# Computed redesign of a minibinder against a DUF3263 domain-containing protein from Microbacterium

Target sequence: MPAPTVQQLLDFEAAHADGLGDIEGEIRRMLGIPPARYFQLLMRAAATMEGQAHDAITAHRILRQIATSRATAAPSPGRAGPRGARS

Starting binder: MSKEEKLIKELAEKLREFMEKQGIKISDEAFKRLEELLEGFVKGLKDLYFKLIGGPSKNDEDFEKFLAEFVEDLDDDDLKFIANFMLKKLKQ

Computed backbone of the complex, before any changes:
Amino acid sequence: MPAPTVQQLLDFEAAHADGLGDIEGEIRRMLGIPPARYFQLLMRAAATMEGQAHDAITAHRILRQIATSRATAAPSPGRAGPRGARS
Amino acid sequence: MSKEEKLIKELAEKLREFMEKQGIKISDEAFKRLEELLEGFVKGLKDLYFKLIGGPSKNDEDFEKFLAEFVEDLDDDDLKFIANFMLKKLKQ
Repeated sequence: MPAPTVQQLLDFEAAHADGLGDIEGEIRRMLGIPPARYFQLLMRAAATMEGQAHDAITAHRILRQIATSRATAAPSPGRAGPRGARS
Repeated sequence: MSKEEKLIKELAEKLREFMEKQGIKISDEAFKRLEELLEGFVKGLKDLYFKLIGGPSKNDEDFEKFLAEFVEDLDDDDLKFIANFMLKKLKQ
């Protein structure tokens, strides 16, 4: 019911960083929110001073992931990143 | 136009509306640049989605449903975060 804390979001991410198992289901059960909301809150949590003080490694990994998206380069049609990520 | 492209345009429109409520007028040229930056943001989000949630059954349709929810459920704090993130990229 209550929104997850910054610490809960980062701890969840750190515990599930290898992507094994039913992560969508775990987000709903343990955090009580939809996966889309989790990503919104996680990105914000990683950017806070509280989040970085709590788990700098996880916070910086998240921020780096969204920052390195090649915003200045046209998306490659053959690599439209998304294709490779699917398998 | 693909579903992902439609959602990126919708996200850009939400950001433009949010910025205009803050008193910042966005020209048509700046809006096109914003759409380009948001394509990159969504690509990074997609990579993160598959790294974090990737199970054996996740595919592009799963990401499209996720992205639709992501864009639909943005609140003002989310929009502020994304807008500031984009503004920093524009300065670079």

Every structure and every effect on binding below is a model's prediction, a reasonable guess at best, and none has been measured.

## R33M, L45F, F66P and F81Q

This design combined R to M at position 33, L to F at 45, F to P at 66 and F to Q at 81. It was expected to hurt binding badly, so the starting binder remained the parent. In the parent, L45 (helix 2) lay against the target's F39, F66 (helix 3) covered P35, A36 and F39, and F81 (helix 4) sat among M43, R44, A47 and I66. R33 had no steady contact. The variant's interface was too uncertain to read. Polar Q81 probably suited that largely greasy pocket poorly, but the four substitutions were not separated.

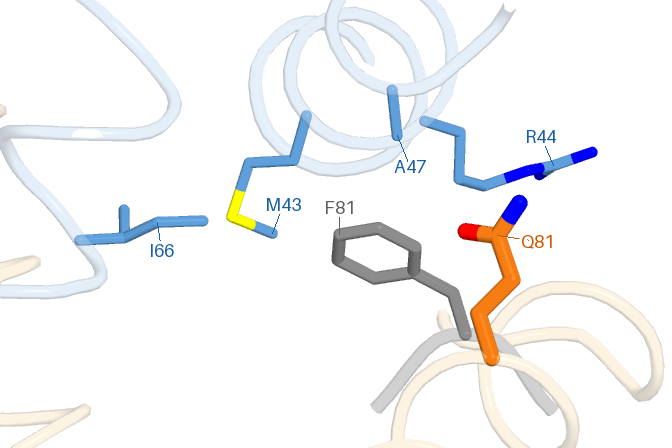
F81Q on the binder, with the old side chain in gray, the new one in orange and target residues M43, R44, A47 and I66 in blue; the variant is laid onto the earlier design's pose. In every panel, a dashed line is a polar contact in that particular model; some don't hold up in repeat predictions, and the text doesn't count them.

## L45F, F50Y, L52F and D75Y

Three substitutions fell in helix 2 (L to F at 45, F to Y at 50, L to F at 52) and one in a loop (D to Y at 75). The design underperformed the parent in silico and was set aside. F45 kept its contact with the target's F39, and Y50, like F50, touched nothing steadily. F52 spread over F12, E13, H16, I23, Y38 and F39, where L52 had met only E13 and F39. Y75 rested on R37, replacing the salt bridges of D75 with R37 and R44, and the binder's Y49 lost F39. The contacts do not explain why a broader interface scored lower.

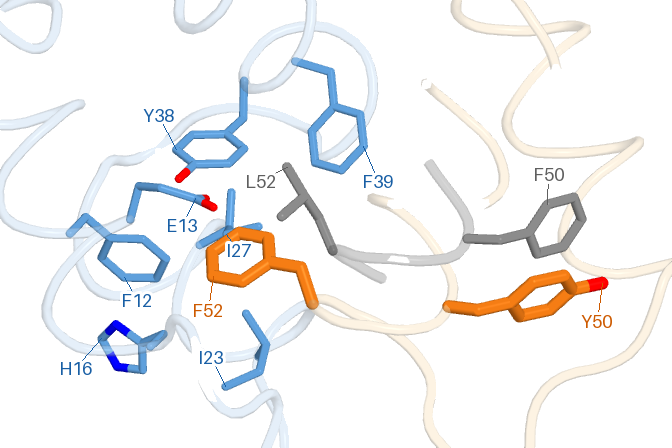
L52F and F50Y on the binder, beside target residues F12, E13, H16, I23, I27, Y38 and F39.

## F41I, F50L, L52Y and K89Y

Here helix 2 took F to I at 41, F to L at 50 and L to Y at 52, while helix 4 took K to Y at 89. A large loss in predicted binding followed, and the parent stood. F41 had covered the target's M43; I41 only grazed I66. Y52 kept E13 but lost F39, and Y89 lost the side-chain hydrogen bond that K89 had made to the backbone of A67. The binder's Y49 gained a hydrogen bond to E24, while I53 lost I27. The smaller, non-aromatic I41 may have filled the space beside M43 less well, though no substitution was tested alone.

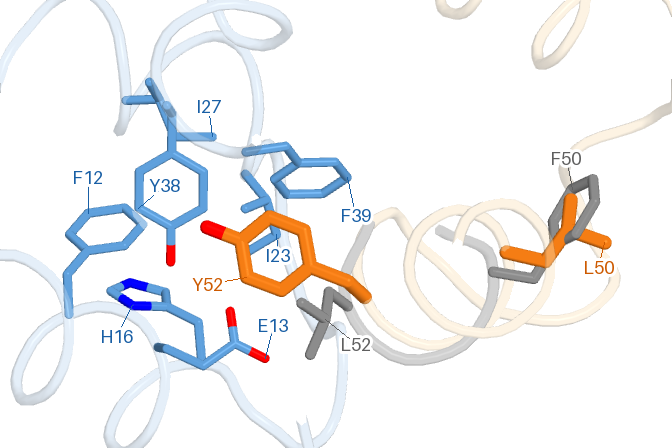
L52Y and F50L on the binder, beside target residues F12, E13, H16, I23, I27, Y38 and F39.

## L37A, D73N, L74M and D75N

L to A at 37 (helix 2), D to N at 73 (helix 3), and L to M at 74 and D to N at 75 (both in the loop) left predicted binding about level, and the parent was kept. N75 gave up the salt bridges of D75 with the target's R37 and R44, while N73 gained a backbone hydrogen bond to R37. M74 held Q40 more loosely than L74, and position 37 was idle throughout. The binder's D77 and D78 still offered negative charge to these arginines, which may be why losing one acid cost so little.

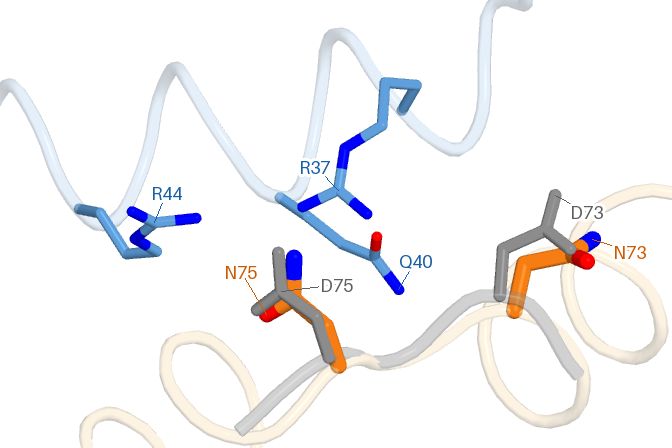
D75N and D73N on the binder, beside target residues R37, Q40 and R44.

## D77Y and F81W

Two helix 4 substitutions, D to Y at 77 and F to W at 81, were expected to hurt, and the parent did not change. The binder shifted on the target. Y77 lay against R44 in place of the salt bridge made by D77. W81 kept R44 and A47 but lost M43 and I66, both of which F81 had reached. The larger W may not have fitted the space that F81 occupied, although the shift and the paired substitution blur the cause.

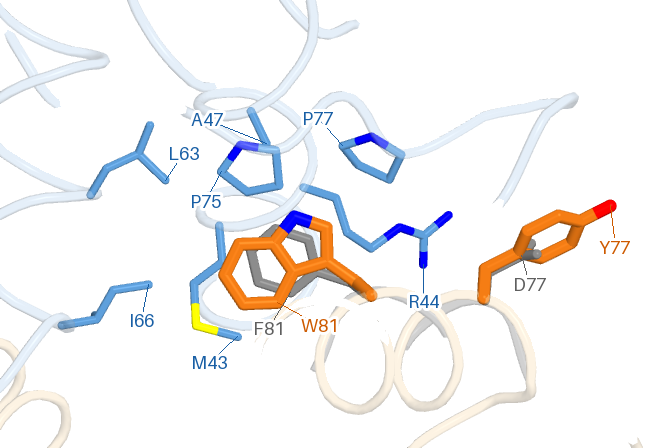
F81W and D77Y on the binder, beside target residues M43, R44, A47, L63, I66, P75 and P77, with the old binder laid onto the new pose.

## F70S and F85K

F to S at 70 (helix 3) and F to K at 85 (helix 4) were predicted to be severely damaging, so the parent stayed. F70 had covered the target's F39, Q40 and M43, with a backbone hydrogen bond to Q40, and F85 had sat against I66 and A67. The variant gave no dependable interface to compare. Small, polar S70 probably could not replace the aromatic surface of F70, but the share owed to K85 is unknown.

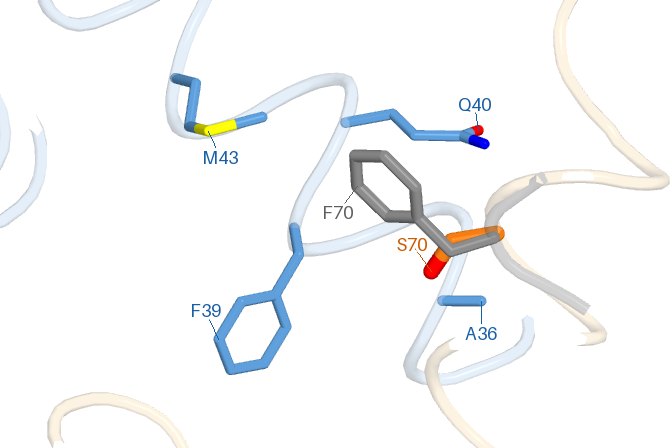
F70S on the binder, beside target residues A36, F39, Q40 and M43, with the variant laid onto the earlier design's pose.

## K46E, N59Q, F66Y and E69N

K to E at 46 (helix 2), N to Q at 59 (loop), and F to Y at 66 and E to N at 69 (helix 3) together underperformed in silico, and the parent was retained. Y66 kept the target's P35, A36 and F39 and added a side-chain hydrogen bond to the backbone of P35. N69 still brushed A36 but no longer Q40; positions 46 and 59 had no steady contact before or after. The binder shifted, L52 lost E13, and K51 came close to R61. Repulsion between those two positive charges may have contributed.

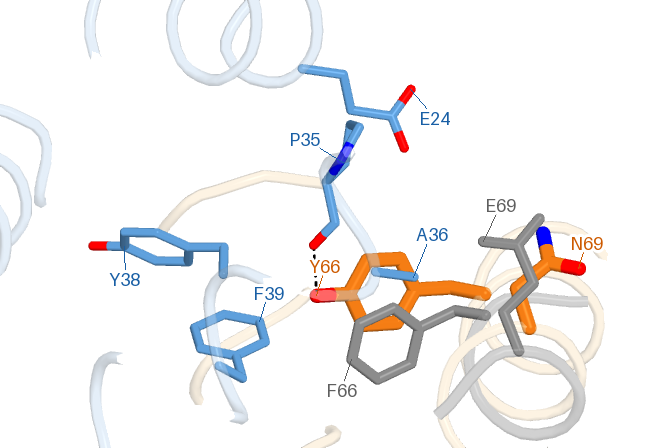
F66Y and E69N on the binder, beside target residues E24, P35, A36, Y38 and F39.

## F50Y and I53M

This pair in helix 2, F to Y at 50 and I to M at 53, outperformed the parent in silico and became the new parent. M53 reached the target's I23, E24, P35 and F39, whereas I53 had met E24, I27 and F39. Y50 again touched nothing steadily. Elsewhere on the binder, D47 gained contact with Q65 and L52 lost E13. The longer M side chain plausibly accounts for the new reach to I23 and P35, though the benefit was not isolated from F50Y.

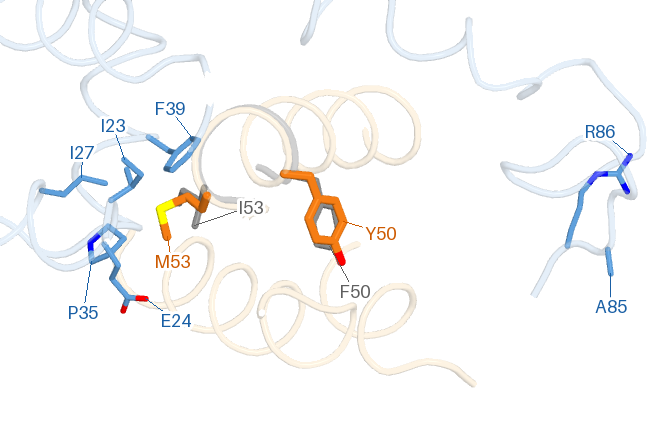
I53M and F50Y on the binder, beside target residues I23, E24, I27, P35, F39, A85 and R86.

## F66Y, E69T, L74Q and D75K

Helix 3 received F to Y at 66 and E to T at 69; the loop received L to Q at 74 and D to K at 75. Predicted binding was essentially unchanged, so the parent was not replaced. Y66 kept the target's A36 and F39 and hydrogen-bonded to the backbones of P35 and A36. T69 held A36, and Q74 exchanged its predecessor's packing against Q40 for a hydrogen bond. K75 lost both salt bridges and faced R37 with like charge. M53 lost I23 and P35, F70 lost F39, and K51 gained R61. The new polar contacts may have offset these losses.

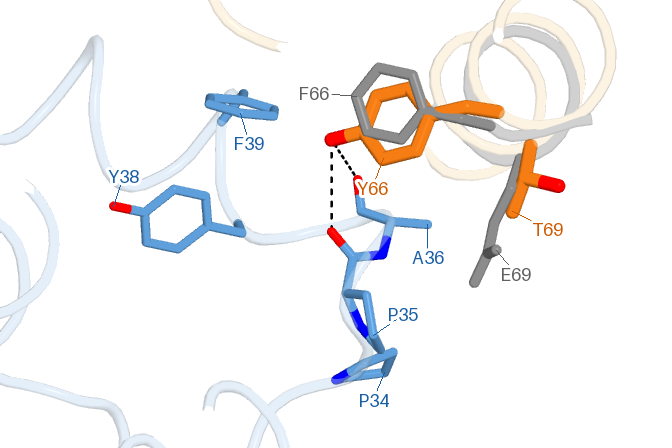
F66Y and E69T on the binder, beside target residues P34, P35, A36, Y38 and F39.

## G44N and K51Q

In helix 2, G to N at 44 and K to Q at 51 made no clear difference to predicted binding, and the parent was unchanged. N44 covered the target's I66 and hydrogen-bonded to the backbones of I66 and T68, where G44 had only skimmed Q65. Q51 formed a hydrogen bond to Q65, replacing K51's loose contacts with A17, D18, G19 and R61. Around them, L52 gained E13 but lost H16 and I23, M53 gained I27, and D47 lost Q65. Gains and losses may simply have balanced.

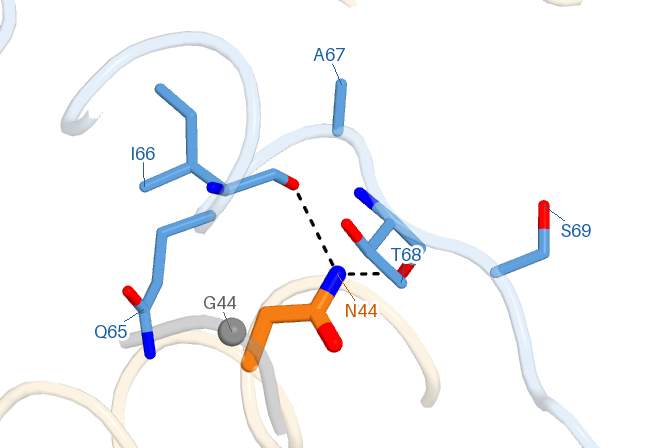
G44N on the binder, beside target residues Q65, I66, A67, T68 and S69.

## F41L, K51P, F66Y and F70Y

F to L at 41 and K to P at 51 (helix 2), with F to Y at 66 and 70 (helix 3), underperformed the parent in silico and went no further. L41 kept the target's I66 but lost M43, and P51 made only loose contacts. Y66 regained P35 and hydrogen-bonded to the backbones of P35, A36 and F39. Y70 made a side-chain hydrogen bond to Q40 in place of the backbone one and lost F39. M53 also lost I23 and P35, and K58 lost its salt bridge with E24. The added polar contacts probably did not repay this lost contact.

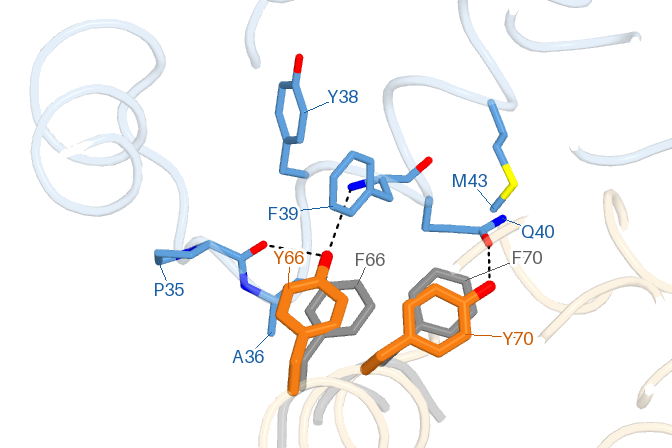
F66Y and F70Y on the binder, beside target residues P35, A36, Y38, F39, Q40 and M43.

## K3V, G44N, D77G and D78T

K to V at 3 (helix 1), G to N at 44 (helix 2), and D to G at 77 and D to T at 78 (helix 4) were together expected to help, and this design became the parent. N44 covered the target's I66. G77 and T78 gave up salt bridges with R44 and, at 78, R37; T78 instead hydrogen-bonded to Q40 and R44 while still resting on Q40. V3 touched nothing steadily. The binder shifted: L52 gained E13 but lost H16, D73 gained a backbone hydrogen bond to R37, L45 lost F39 and D47 lost Q65. Small, polar T78 may suit Q40 and R44 well, but no single substitution earned the credit.

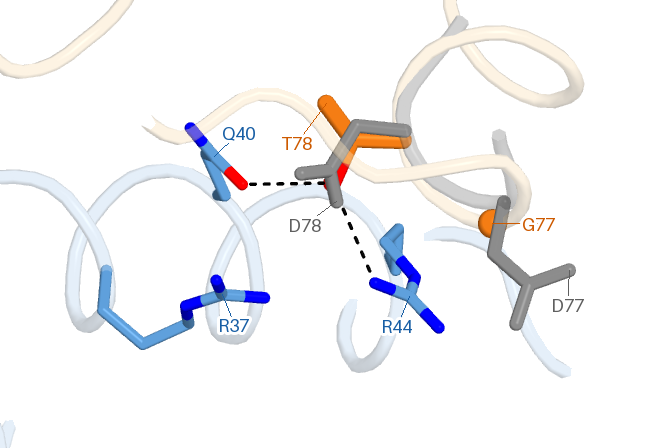
D78T and D77G on the binder, beside target residues R37, Q40 and R44.

## G40K, D73P, T78V and F85L

G to K at 40 (helix 2), D to P at 73 (helix 3), and T to V at 78 and F to L at 85 (helix 4) were expected to hurt, leaving the parent in place. K40 gained the target's T68, and L45 regained F39. P73 lost the salt bridge with R37 and moved its backbone hydrogen bond from R37 to Q40. L85 kept A67 but lost I66. V78 touched Q40 and R44 without hydrogen bonds, and K51 neared R61. Nonpolar V78 was probably a poorer partner for those polar residues than T78.

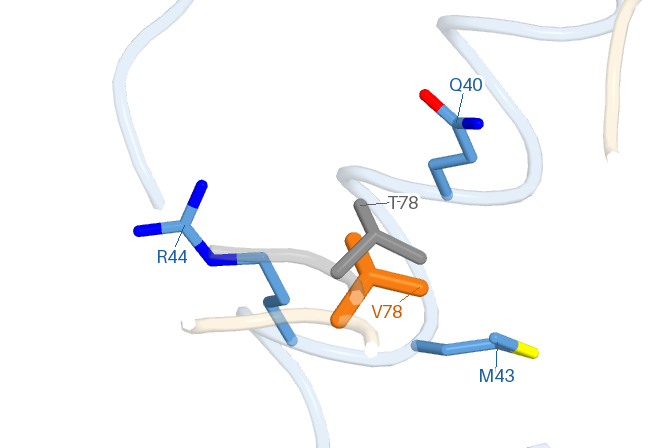
T78V on the binder, beside target residues Q40, M43 and R44.

## L45I, L52E, F70Y and D75L

L to I at 45 and L to E at 52 (helix 2), F to Y at 70 (helix 3) and D to L at 75 (loop) brought a steep drop in predicted binding, and the parent held. In it, L45 lightly met the target's F39 and M43, L52 covered E13 and F39, F70 covered Q40 and M43 with a backbone hydrogen bond to Q40, and D75 bridged R37 and R44. The variant's own contacts could not be trusted. E52 would probably have brought negative charge near E13, but the drop cannot be pinned on it alone.

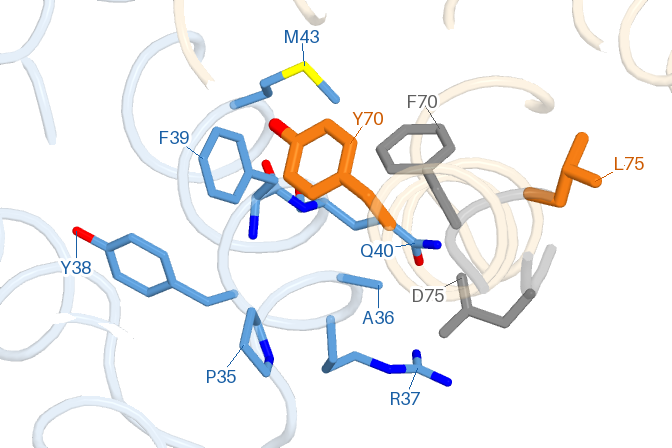
F70Y and D75L on the binder, beside target residues P35, A36, R37, Y38, F39, Q40 and M43, with the variant laid onto the earlier design's pose.

## D47E, L52V, E69D and F85R

D to E at 47 and L to V at 52 (helix 2), E to D at 69 (helix 3) and F to R at 85 (helix 4) outperformed the parent in silico and replaced it. E47 gained a hydrogen bond to the target's Q65. V52 kept F39 but let go of E13, D69 still brushed A36, and R85 kept I66 but not A67. D73 lost its backbone hydrogen bond to R37. The longer E47 may have reached Q65 more readily than D47, though the gain belongs to the group.

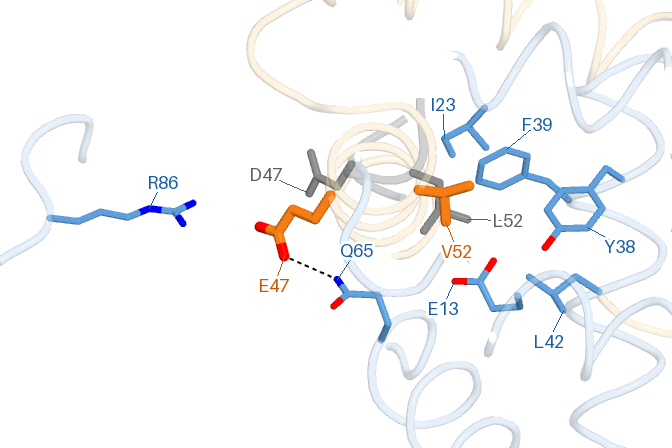
L52V and D47E on the binder, beside target residues E13, I23, Y38, F39, L42, Q65 and R86.

## N44E and L45E

Two neighboring helix 2 substitutions, N to E at 44 and L to E at 45, were expected to hurt binding severely, and the parent was kept. N44 had covered the target's I66 and hydrogen-bonded to the backbone of A67, while L45 lightly met F39 and M43. No reliable interface emerged for the variant. Negative charges probably sat poorly beside these nonpolar side chains, though the two effects were not separated.

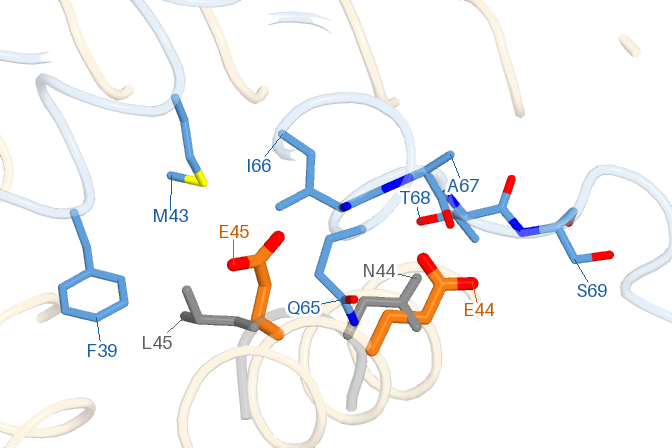
N44E and L45E on the binder, beside target residues F39, M43, Q65, I66, A67, T68 and S69, with the variant laid onto the earlier design's pose.

## The best design

The design that introduced D47E, L52V, E69D and F85R finished as the overall best, predicted to be far better than the starting binder. It also carried F50Y, I53M, K3V, G44N, D77G and D78T.

Final binder: MSVEEKLIKELAEKLREFMEKQGIKISDEAFKRLEELLEGFVKNLKELYYKVMGGPSKNDEDFEKFLADFVEDLDDGTLKFIANRMLKKLKQ

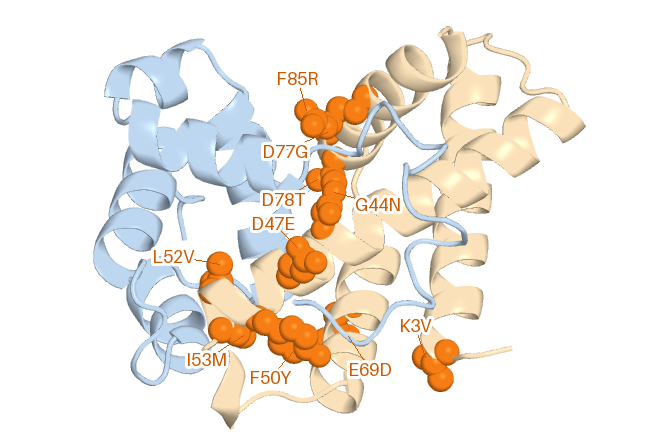
The whole final complex, with the target in pale blue, the binder in pale orange and the side chains that differ from the start as orange spheres.

## What this target wants from a binder

The predictions favor a nonpolar core around the target's F39, supplied by L48, Y49, V52, M53 and F66 of the binder. Position 53 appears to suit a long nonpolar side chain, and 52 a modest one: F, Y and E there all came in losing groups. F is favored at 41, 70 and 81, beside M43 and its neighbors, since every replacement tried arrived in a design that scored lower. At 66, Y added hydrogen bonds but never a predicted gain.

Around this core, the predictions favor polar side chains matched to their partners: N44 near I66 and A67, E47 and K51 toward Q65, T78 toward Q40 and R44, K58 toward E24, and K89 toward the backbone of T68. D75 pairs with R37 and R44 in the best design, yet N and K held level there, so its charge looks useful rather than essential. Position 85 accepted R in a winning group, so an aromatic is not required.

Best avoided, on these predictions, are acids at 44, 45 or 52, and small or polar replacements for the core aromatics. Most substitutions were tested in groups, so these preferences remain tentative, and extra contacts alone did not guarantee a better prediction.